Designing a minibinder for a Shewanella STAS domain

A tryptophan lies on a helix of this STAS domain-containing protein from Shewanella, in a site that mixes greasy and polar side chains. The binder is a helical protein of 71 residues. All structures and binding effects here come from computation, not measurement.

Target: MAVQVERKANFLILTFSDELNIFTVREHWEVLMALRGEPVSQLLVDVSAVTDLDTAGIQLLAWFCHQLPVEESRQFLGGDNPVVSRLVTLFSPEAPSLAAWLGNQETQ

Starting binder: MREEVREALEREVKSYLSSGRDPEEALFIYLFFFKELAKKGSLSEEIGKEVIKVFKRYGVKVENEEYEKLV

Structure prediction before any mutation:
């Protein structure tokens, strides 16, 4: 299932569920490409329901973090999801902006 | 690049290639991410290079000239 997108005023919510990996990343990418360009005040990315994450998924997330001008805040929900936290820790030297994003959210 | 990262990359590409799905779909996405992230310095350029090496190691031809210089 592709990423679920909810937009309220200048707030954008992205909810990933199930697999976020090499088998699903193209579907997510196509949805996210359509969102490029317009600035938002707040971006919320929810990965709490993700059951599988690999390097393609990490690259998708890191890529999208740079696609929107975000004026006020970026938040990450589900950083304590073991599927996510284990992989982010493994890739933190290779994806420092994503690791900083997750670390700065303090489990919110 | 850490060896654990290299092993994870190879494992995921091998799994995909074994599935019978079109390798060009995955390669396109990885190369897109590589170009976008390498230019911004937010993700190690070495990850993109390693993914391309893995695809080539398993016999998938990378036909775009810009990507050929990555190996």
């Amino acid at each position: 299932m592709a990423v679920q997108v909810e937009r309220k005023a200048n707030f954008l919510i992205l909810t990933f569920s199930d697999e976020l990996n090499i088998f699903t990343v193209r579907e997510h990418w196509e949805v996210l490409m359509a969102l490029r360009g317009e600035p938002v005040s707040q971006l919320l990315v929810d990965v709490s329901a993700v059951t599988d994450l690999d390097t393609a998924g990490i690259q998708l997330l890191a890529w999208f973090c740079h696609q929107l001008p975000v004026e006020e805040s970026r938040q990450f929900l589900g950083g304590d999801n073991p599927v996510v936290s284990r992989l982010v820790t493994l890739f933190s030297p290779e994806a420092p902006s994503l690791a900083a994003w997750l670390g700065n959210q303090e489990t919110q | 690049m850490r060896e654990e990262v290299r092993e994870a990359l190879e494992r995921e590409v091998k799994s995909y290639l074994s599935s019978g799905r079109d390798p060009e779909e995955a390669l396109f996405i990885y190369l897109f991410f590589f170009k976008e992230l390498a230019k911004k310095g937010s993700l190690s350029e070495e990850i993109g290079k390693e993914v391309i090496k893995v695809f080539k190691r398993y016999g998938v031809k990378v036909e775009n000239e810009e990507y050929e210089k990555l190996v």

Each candidate edits the current lead, initially the starting binder, and is compared with it. Edited residues are the binder's; the residues they touch are the target's.

1. Problem: Glu12, in helix 1, touches target Asp54 and hydrogen-bonds to Thr55. Phe33, in helix 2, contacts Val25, Trp29, Gln59, Leu60 and Trp63. Say whether Glu12→Ala with Phe33→Lys raises binding. Solution: It doesn't; predicted binding falls sharply. No reliable pose emerges. Burying lysine's charge in a greasy pocket is a plausible cause, though the edits are not separated.

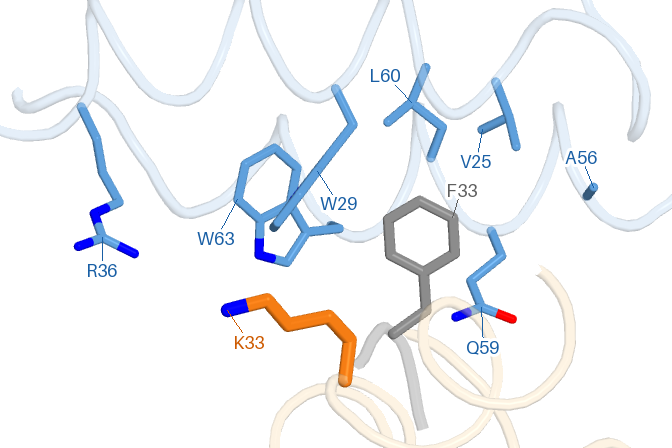
Phe33→Lys beside target Trp29, Leu60 and Trp63, with the old side chain gray, the new one orange and target residues blue. Only one of the repeated predictions is pictured each time, with dashes for its possible hydrogen bonds; the discussion ignores those that don't recur across predictions.

2. Problem: Ala26, in helix 2, rests against target Ile22. Could Ala26→Trp weaken the interaction? Solution: Yes, the prediction is weaker binding. Tryptophan still meets Ile22, but contacts shift elsewhere, and binder Phe28 loses target Trp29. The ring is probably too bulky here.

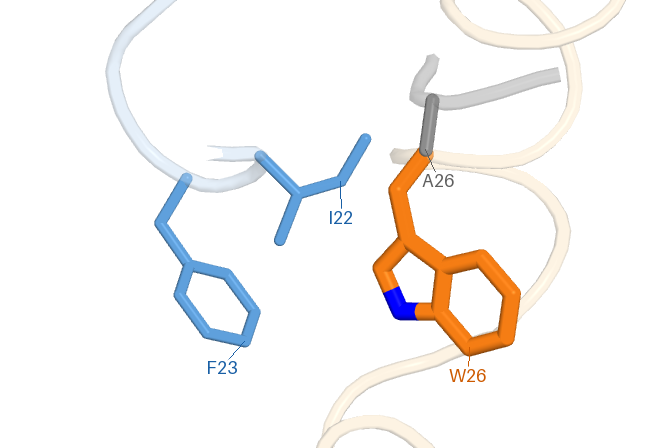
Ala26→Trp with target Ile22 and Phe23.

3. Problem: Glu12 bonds to target Thr55; in helix 2, Ile29 touches target Val25 and Arg26, and Phe32 touches Trp29 and Trp63. Is it true that Glu12→Ala, Ile29→Ala and Phe32→Leu would leave binding unaffected? Solution: No, predicted binding drops. Ala12 loses the hydrogen bonds, Ala29 only grazes Val25, and Leu32 misses Trp63. Any of these smaller side chains could contribute.

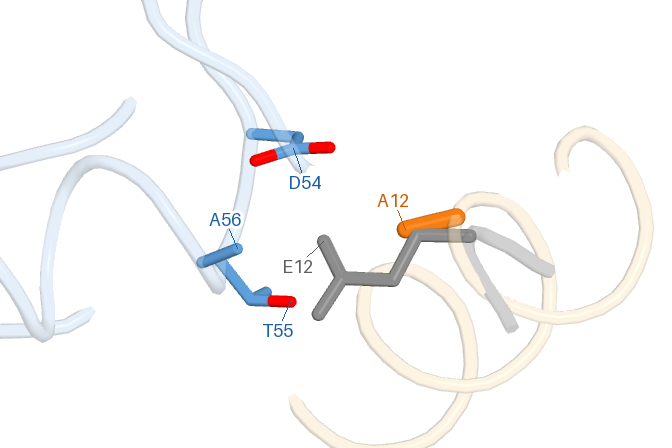
Glu12→Ala with target Asp54 and Thr55.

4. Problem: Lys40, in helix 2, touches target His66; Leu43, in helix 3, touches Gln59 and Ala95. Does the Lys40→Tyr, Leu43→Arg variant bind less well than the current lead? Solution: No, it is predicted to bind better, and both edits carry forward. Tyr40 keeps His66, while Arg43 brushes Pro93 and Glu94. A ring against histidine or a positive charge near glutamate may help.

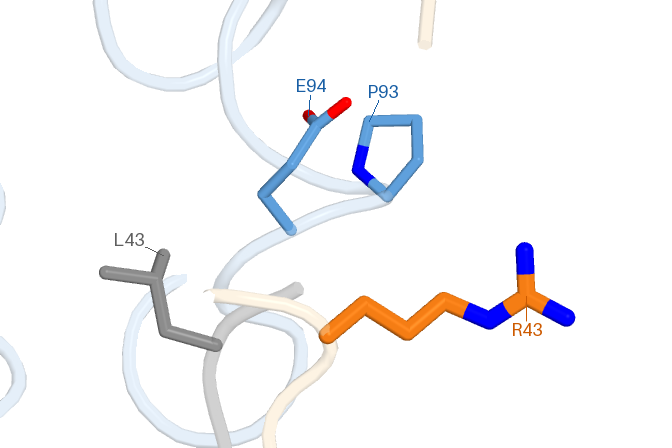
Leu43→Arg near target Pro93 and Glu94, with the old binder overlaid on the new pose.

5. Problem: Phe32 lies against target Trp29 and Trp63, and Tyr40 against His66. Say whether Phe32→Leu with Tyr40→Ser raises binding. Solution: It doesn't; computed binding is much weaker. Leu32 meets Gln59 instead of the tryptophans, and Ser40 leaves His66. Losing aromatic contacts at both positions is the likely cost.

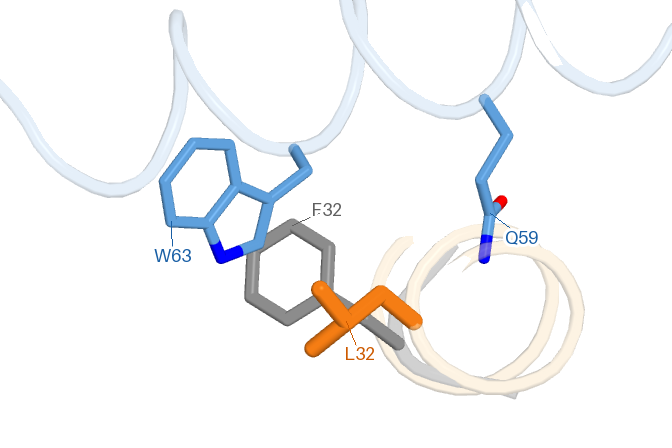
Phe32→Leu near target Gln59 and Trp63, with the old binder overlaid on the new pose.

6. Problem: Ser15, in helix 1, grazes target Phe23. In helix 2, Glu36 touches Trp63, and Leu37 touches Gln59, Ala62 and Trp63. Could Ser15→Glu, Glu36→Pro and Leu37→Phe weaken the interaction? Solution: Yes, predicted binding is far weaker. Glu15 and Pro36 keep their neighbours, while Phe37 trades Trp63 for Gln105. Proline may strain the helix, but its effect is not isolated.

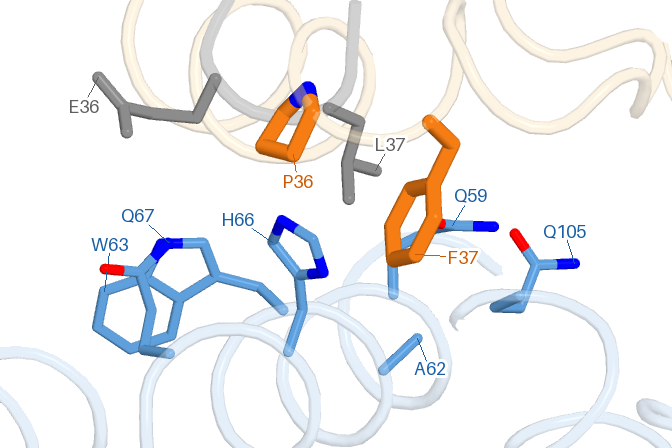
Leu37→Phe and Glu36→Pro around target Gln59, Ala62 and Trp63.

7. Problem: Val5, in helix 1, contacts target Leu90 and Phe91. Is it true that Val5→Ala would leave binding unaffected? Solution: No, predicted binding rises, and the edit joins the current lead. Alanine keeps both contacts; binder Met1 gains target Phe91 and Glu94, and binder Arg2 hydrogen-bonds to Ser92. A smaller, helix-favoring residue may let this end settle closer.

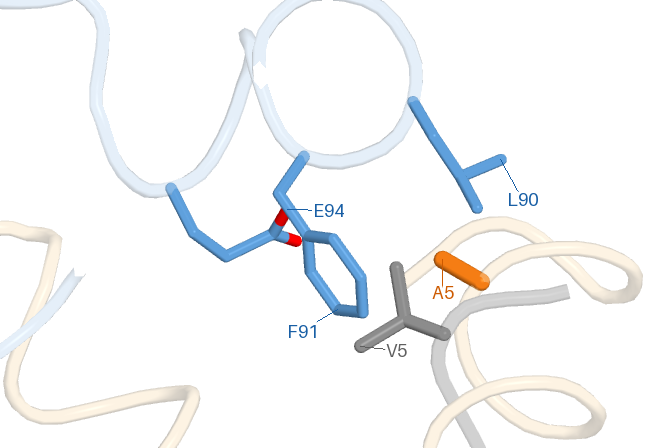
Val5→Ala with target Leu90 and Phe91.

8. Problem: Leu31, in helix 2, has no lasting target contact. Ser44, in helix 3, hydrogen-bonds to the backbone of target Glu94. Does the Leu31→Tyr, Ser44→Ala variant bind less well than the current lead? Solution: No, about as well by prediction, and the lead stands. Tyr31 also stays clear, and Ala44 keeps the backbone-to-backbone bond, suggesting the serine hydroxyl is dispensable.

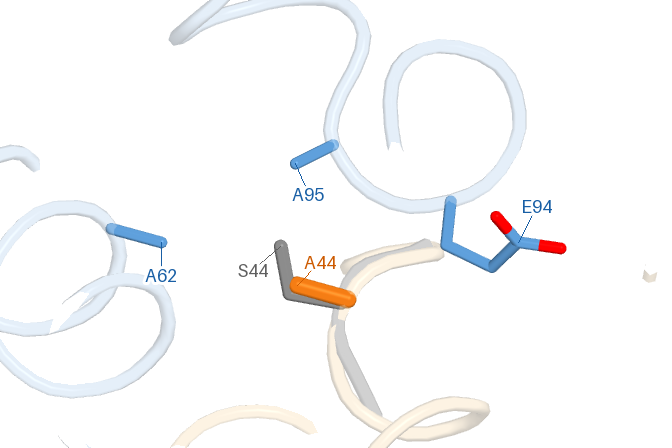
Ser44→Ala near target Glu94 and Ala95.

9. Problem: Phe33 sits among target Val25, Trp29, Gln59, Leu60 and Trp63. Say whether Phe33→Met raises binding. Solution: It doesn't; it lowers predicted binding. Methionine touches Val25, Ala56 and Leu60 but loses Gln59 and both tryptophans. Greasiness alone seems insufficient without the broad ring.

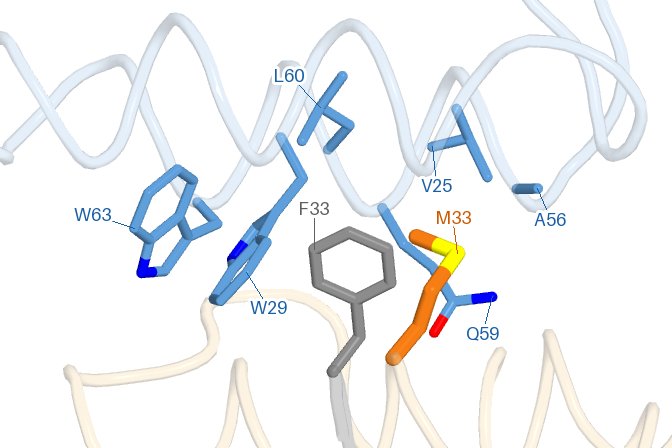
Phe33→Met among target Val25, Trp29, Leu60 and Trp63.

10. Problem: Arg21, in the loop after helix 1, lies on target Phe23; Glu36 touches and hydrogen-bonds to Trp63. Could Arg21→Ser with Glu36→Ala weaken the interaction? Solution: Yes, a large loss is predicted. Both replacements scarcely reach their partners, and binder Ser19 also loses Phe23. The longer side chains probably help cover these rings.

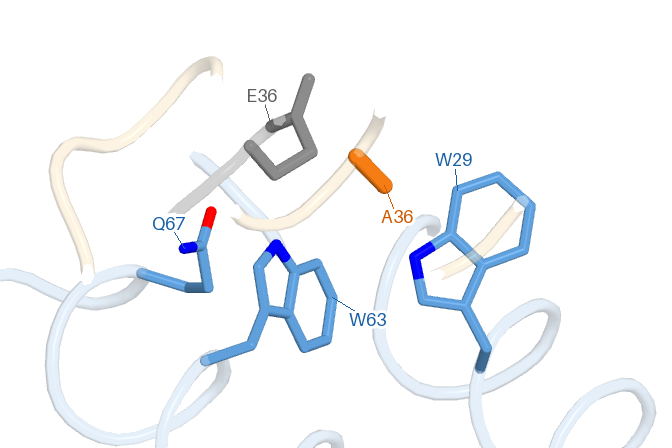
Glu36→Ala near target Trp63.

11. Problem: Tyr16, in helix 1, contacts target Ile22 and Phe23. Is it true that Tyr16→Arg would leave binding unaffected? Solution: No, modelled binding drops steeply. Arginine keeps both neighbours and adds a salt bridge to Asp54, but binder Ser19 loses Phe23. The charge pair apparently cannot replace a ring on this hydrophobic patch.

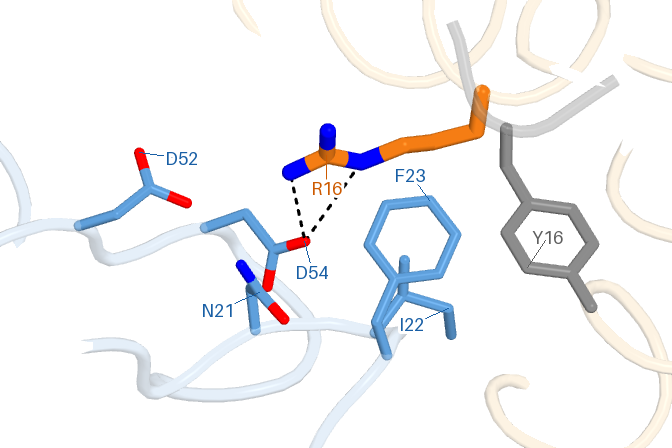
Tyr16→Arg with target Ile22, Phe23 and Asp54.

12. Problem: Leu9, in helix 1, touches target Thr55 and Phe91, and Ser44 bonds to Glu94. Binder Phe55, in helix 3, has no lasting target contact. Does the Leu9→Ile, Ser44→Ala, Phe55→Tyr variant bind less well than the current lead? Solution: No, it is expected to bind better, and all three edits carry forward. Ile9 keeps Phe91, Ala44's backbone bonds to Gln59, and Tyr55 stays clear. Binder Tyr30 gains a hydrogen bond to target Thr55, and binder Glu25 a salt bridge to target Arg26. The interface seems to resettle, with no single edit clearly responsible.

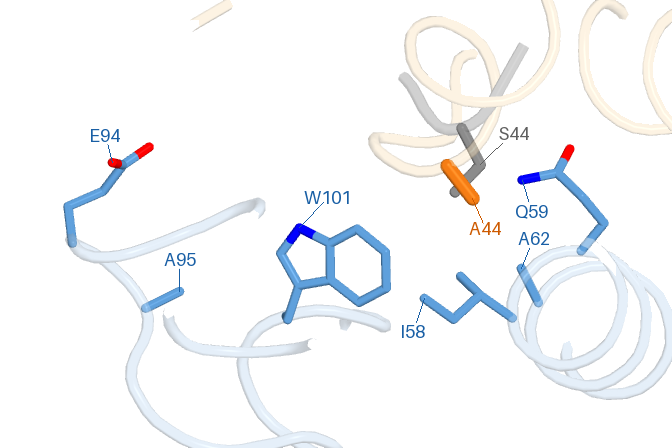
Ser44→Ala near target Gln59 and Glu94.

13. Problem: Glu12 bonds to target Thr55, and Glu36 touches Trp63. Tyr30, in helix 2, touches Ile22 and Gln59 and hydrogen-bonds to Thr55 and Ala56's backbone. Say whether Glu12→Ala, Tyr30→Glu and Glu36→Asp raise binding. Solution: They don't; predicted binding falls. Ala12 loses contact and Glu30 only skims the surface, while Asp36 keeps Trp63 and bonds to Gln67. The lost bonds around Thr55 are a likely cause.

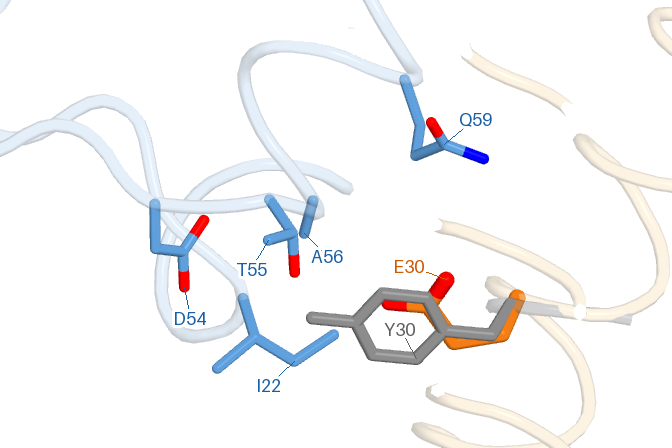
Tyr30→Glu near target Ile22, Thr55, Ala56 and Gln59.

14. Problem: Glu4, in helix 1, grazes target Leu90; Ile47, in helix 3, contacts Thr55, Phe91 and Trp101. Could Glu4→Lys with Ile47→Leu weaken the interaction? Solution: Unlikely; predicted binding stays similar, and neither edit is kept. Lys4 remains peripheral, while Leu47 keeps those contacts and adds Ile58. Either branched hydrophobic residue seems to fit.

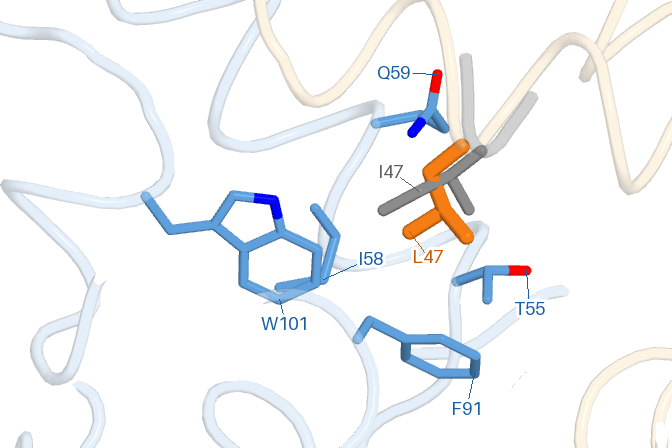
Ile47→Leu among target Thr55, Ile58, Phe91 and Trp101.

15. Problem: Ala5 touches target Leu90 and Phe91, Arg21 touches Phe23, and Phe33 fills the pocket by Trp29 and Trp63. Is it true that Ala5→Pro, Arg21→Lys and Phe33→Ile would leave binding unaffected? Solution: No, computed binding drops greatly. Pro5 and Lys21 keep their contacts, but Ile33 loses Val25 and Trp29. An underfilled pocket may be responsible, as may proline in helix 1.

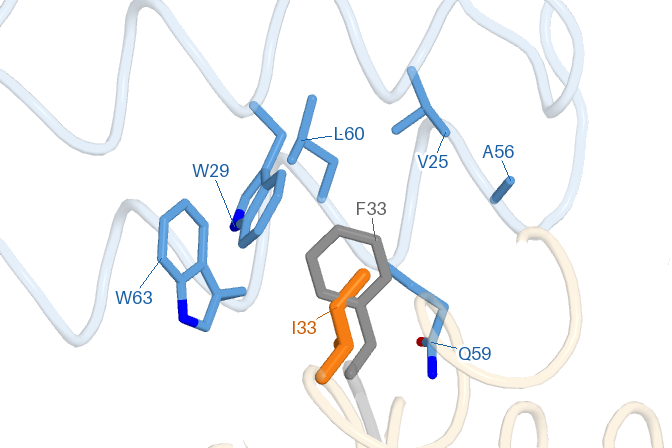
Phe33→Ile among target Val25, Trp29, Leu60 and Trp63.

16. Problem: Glu4 grazes target Leu90, Ile9 touches Phe91, and Phe32 meets Trp29 and Trp63. Does the Glu4→Gln, Ile9→Arg, Phe32→Glu variant bind less well than the current lead? Solution: Yes, far less well by prediction. The pose shifts and Glu32 loses contact, while Gln4 stays peripheral. Arg9 bonds to Thr55 and pairs with Glu94, apparently too little to offset charge replacing hydrophobic side chains.

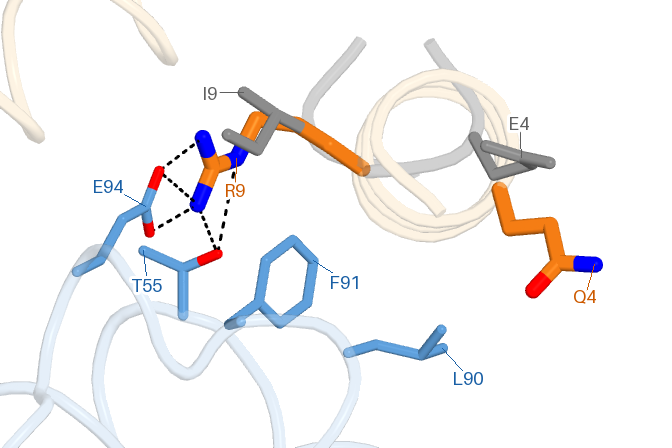
Ile9→Arg and Glu4→Gln near target Thr55, Leu90, Phe91 and Glu94.

The best design is candidate 12, carrying Val5→Ala, Leu9→Ile, Lys40→Tyr, Leu43→Arg, Ser44→Ala and Phe55→Tyr. It is predicted to bind far better than the start, with a confidently modelled interface.

Final binder: MREEAREAIEREVKSYLSSGRDPEEALFIYLFFFKELAKYGSRAEEIGKEVIKVYKRYGVKVENEEYEKLV

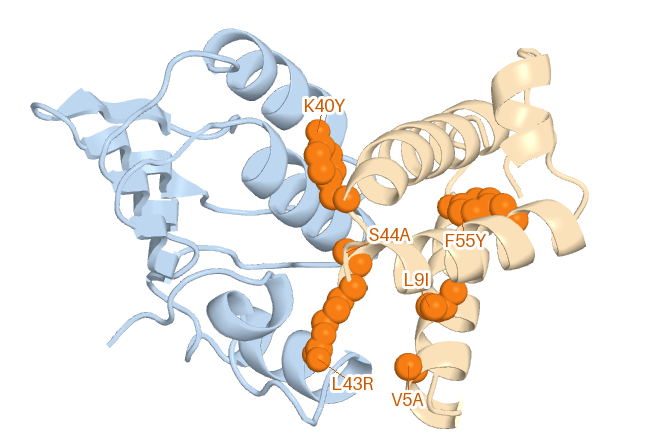
The final complex, with the target pale blue, the binder pale orange and side chains that differ from the start as orange spheres.

The predictions favor aromatic rings at binder position 33, between target Trp29 and Trp63, and position 16, against target Ile22 and Phe23. They also favor small residues at binder positions 5 and 26. Single edits support each of these preferences.

Evidence from combined edits favors keeping binder Phe32, Glu36 and Leu37 around target Trp63, binder Arg21 over target Phe23, and binder Glu12 and Tyr30 bonded to target Thr55. It also favors binder Tyr40 by target His66, binder Arg43 by target Glu94, and branched hydrophobic residues at binder positions 9 and 47 against target Phe91. The changes to avoid, by these predictions, are trading interface rings for charges, even when a salt bridge forms, adding bulk at position 26, and probably placing proline in the helices.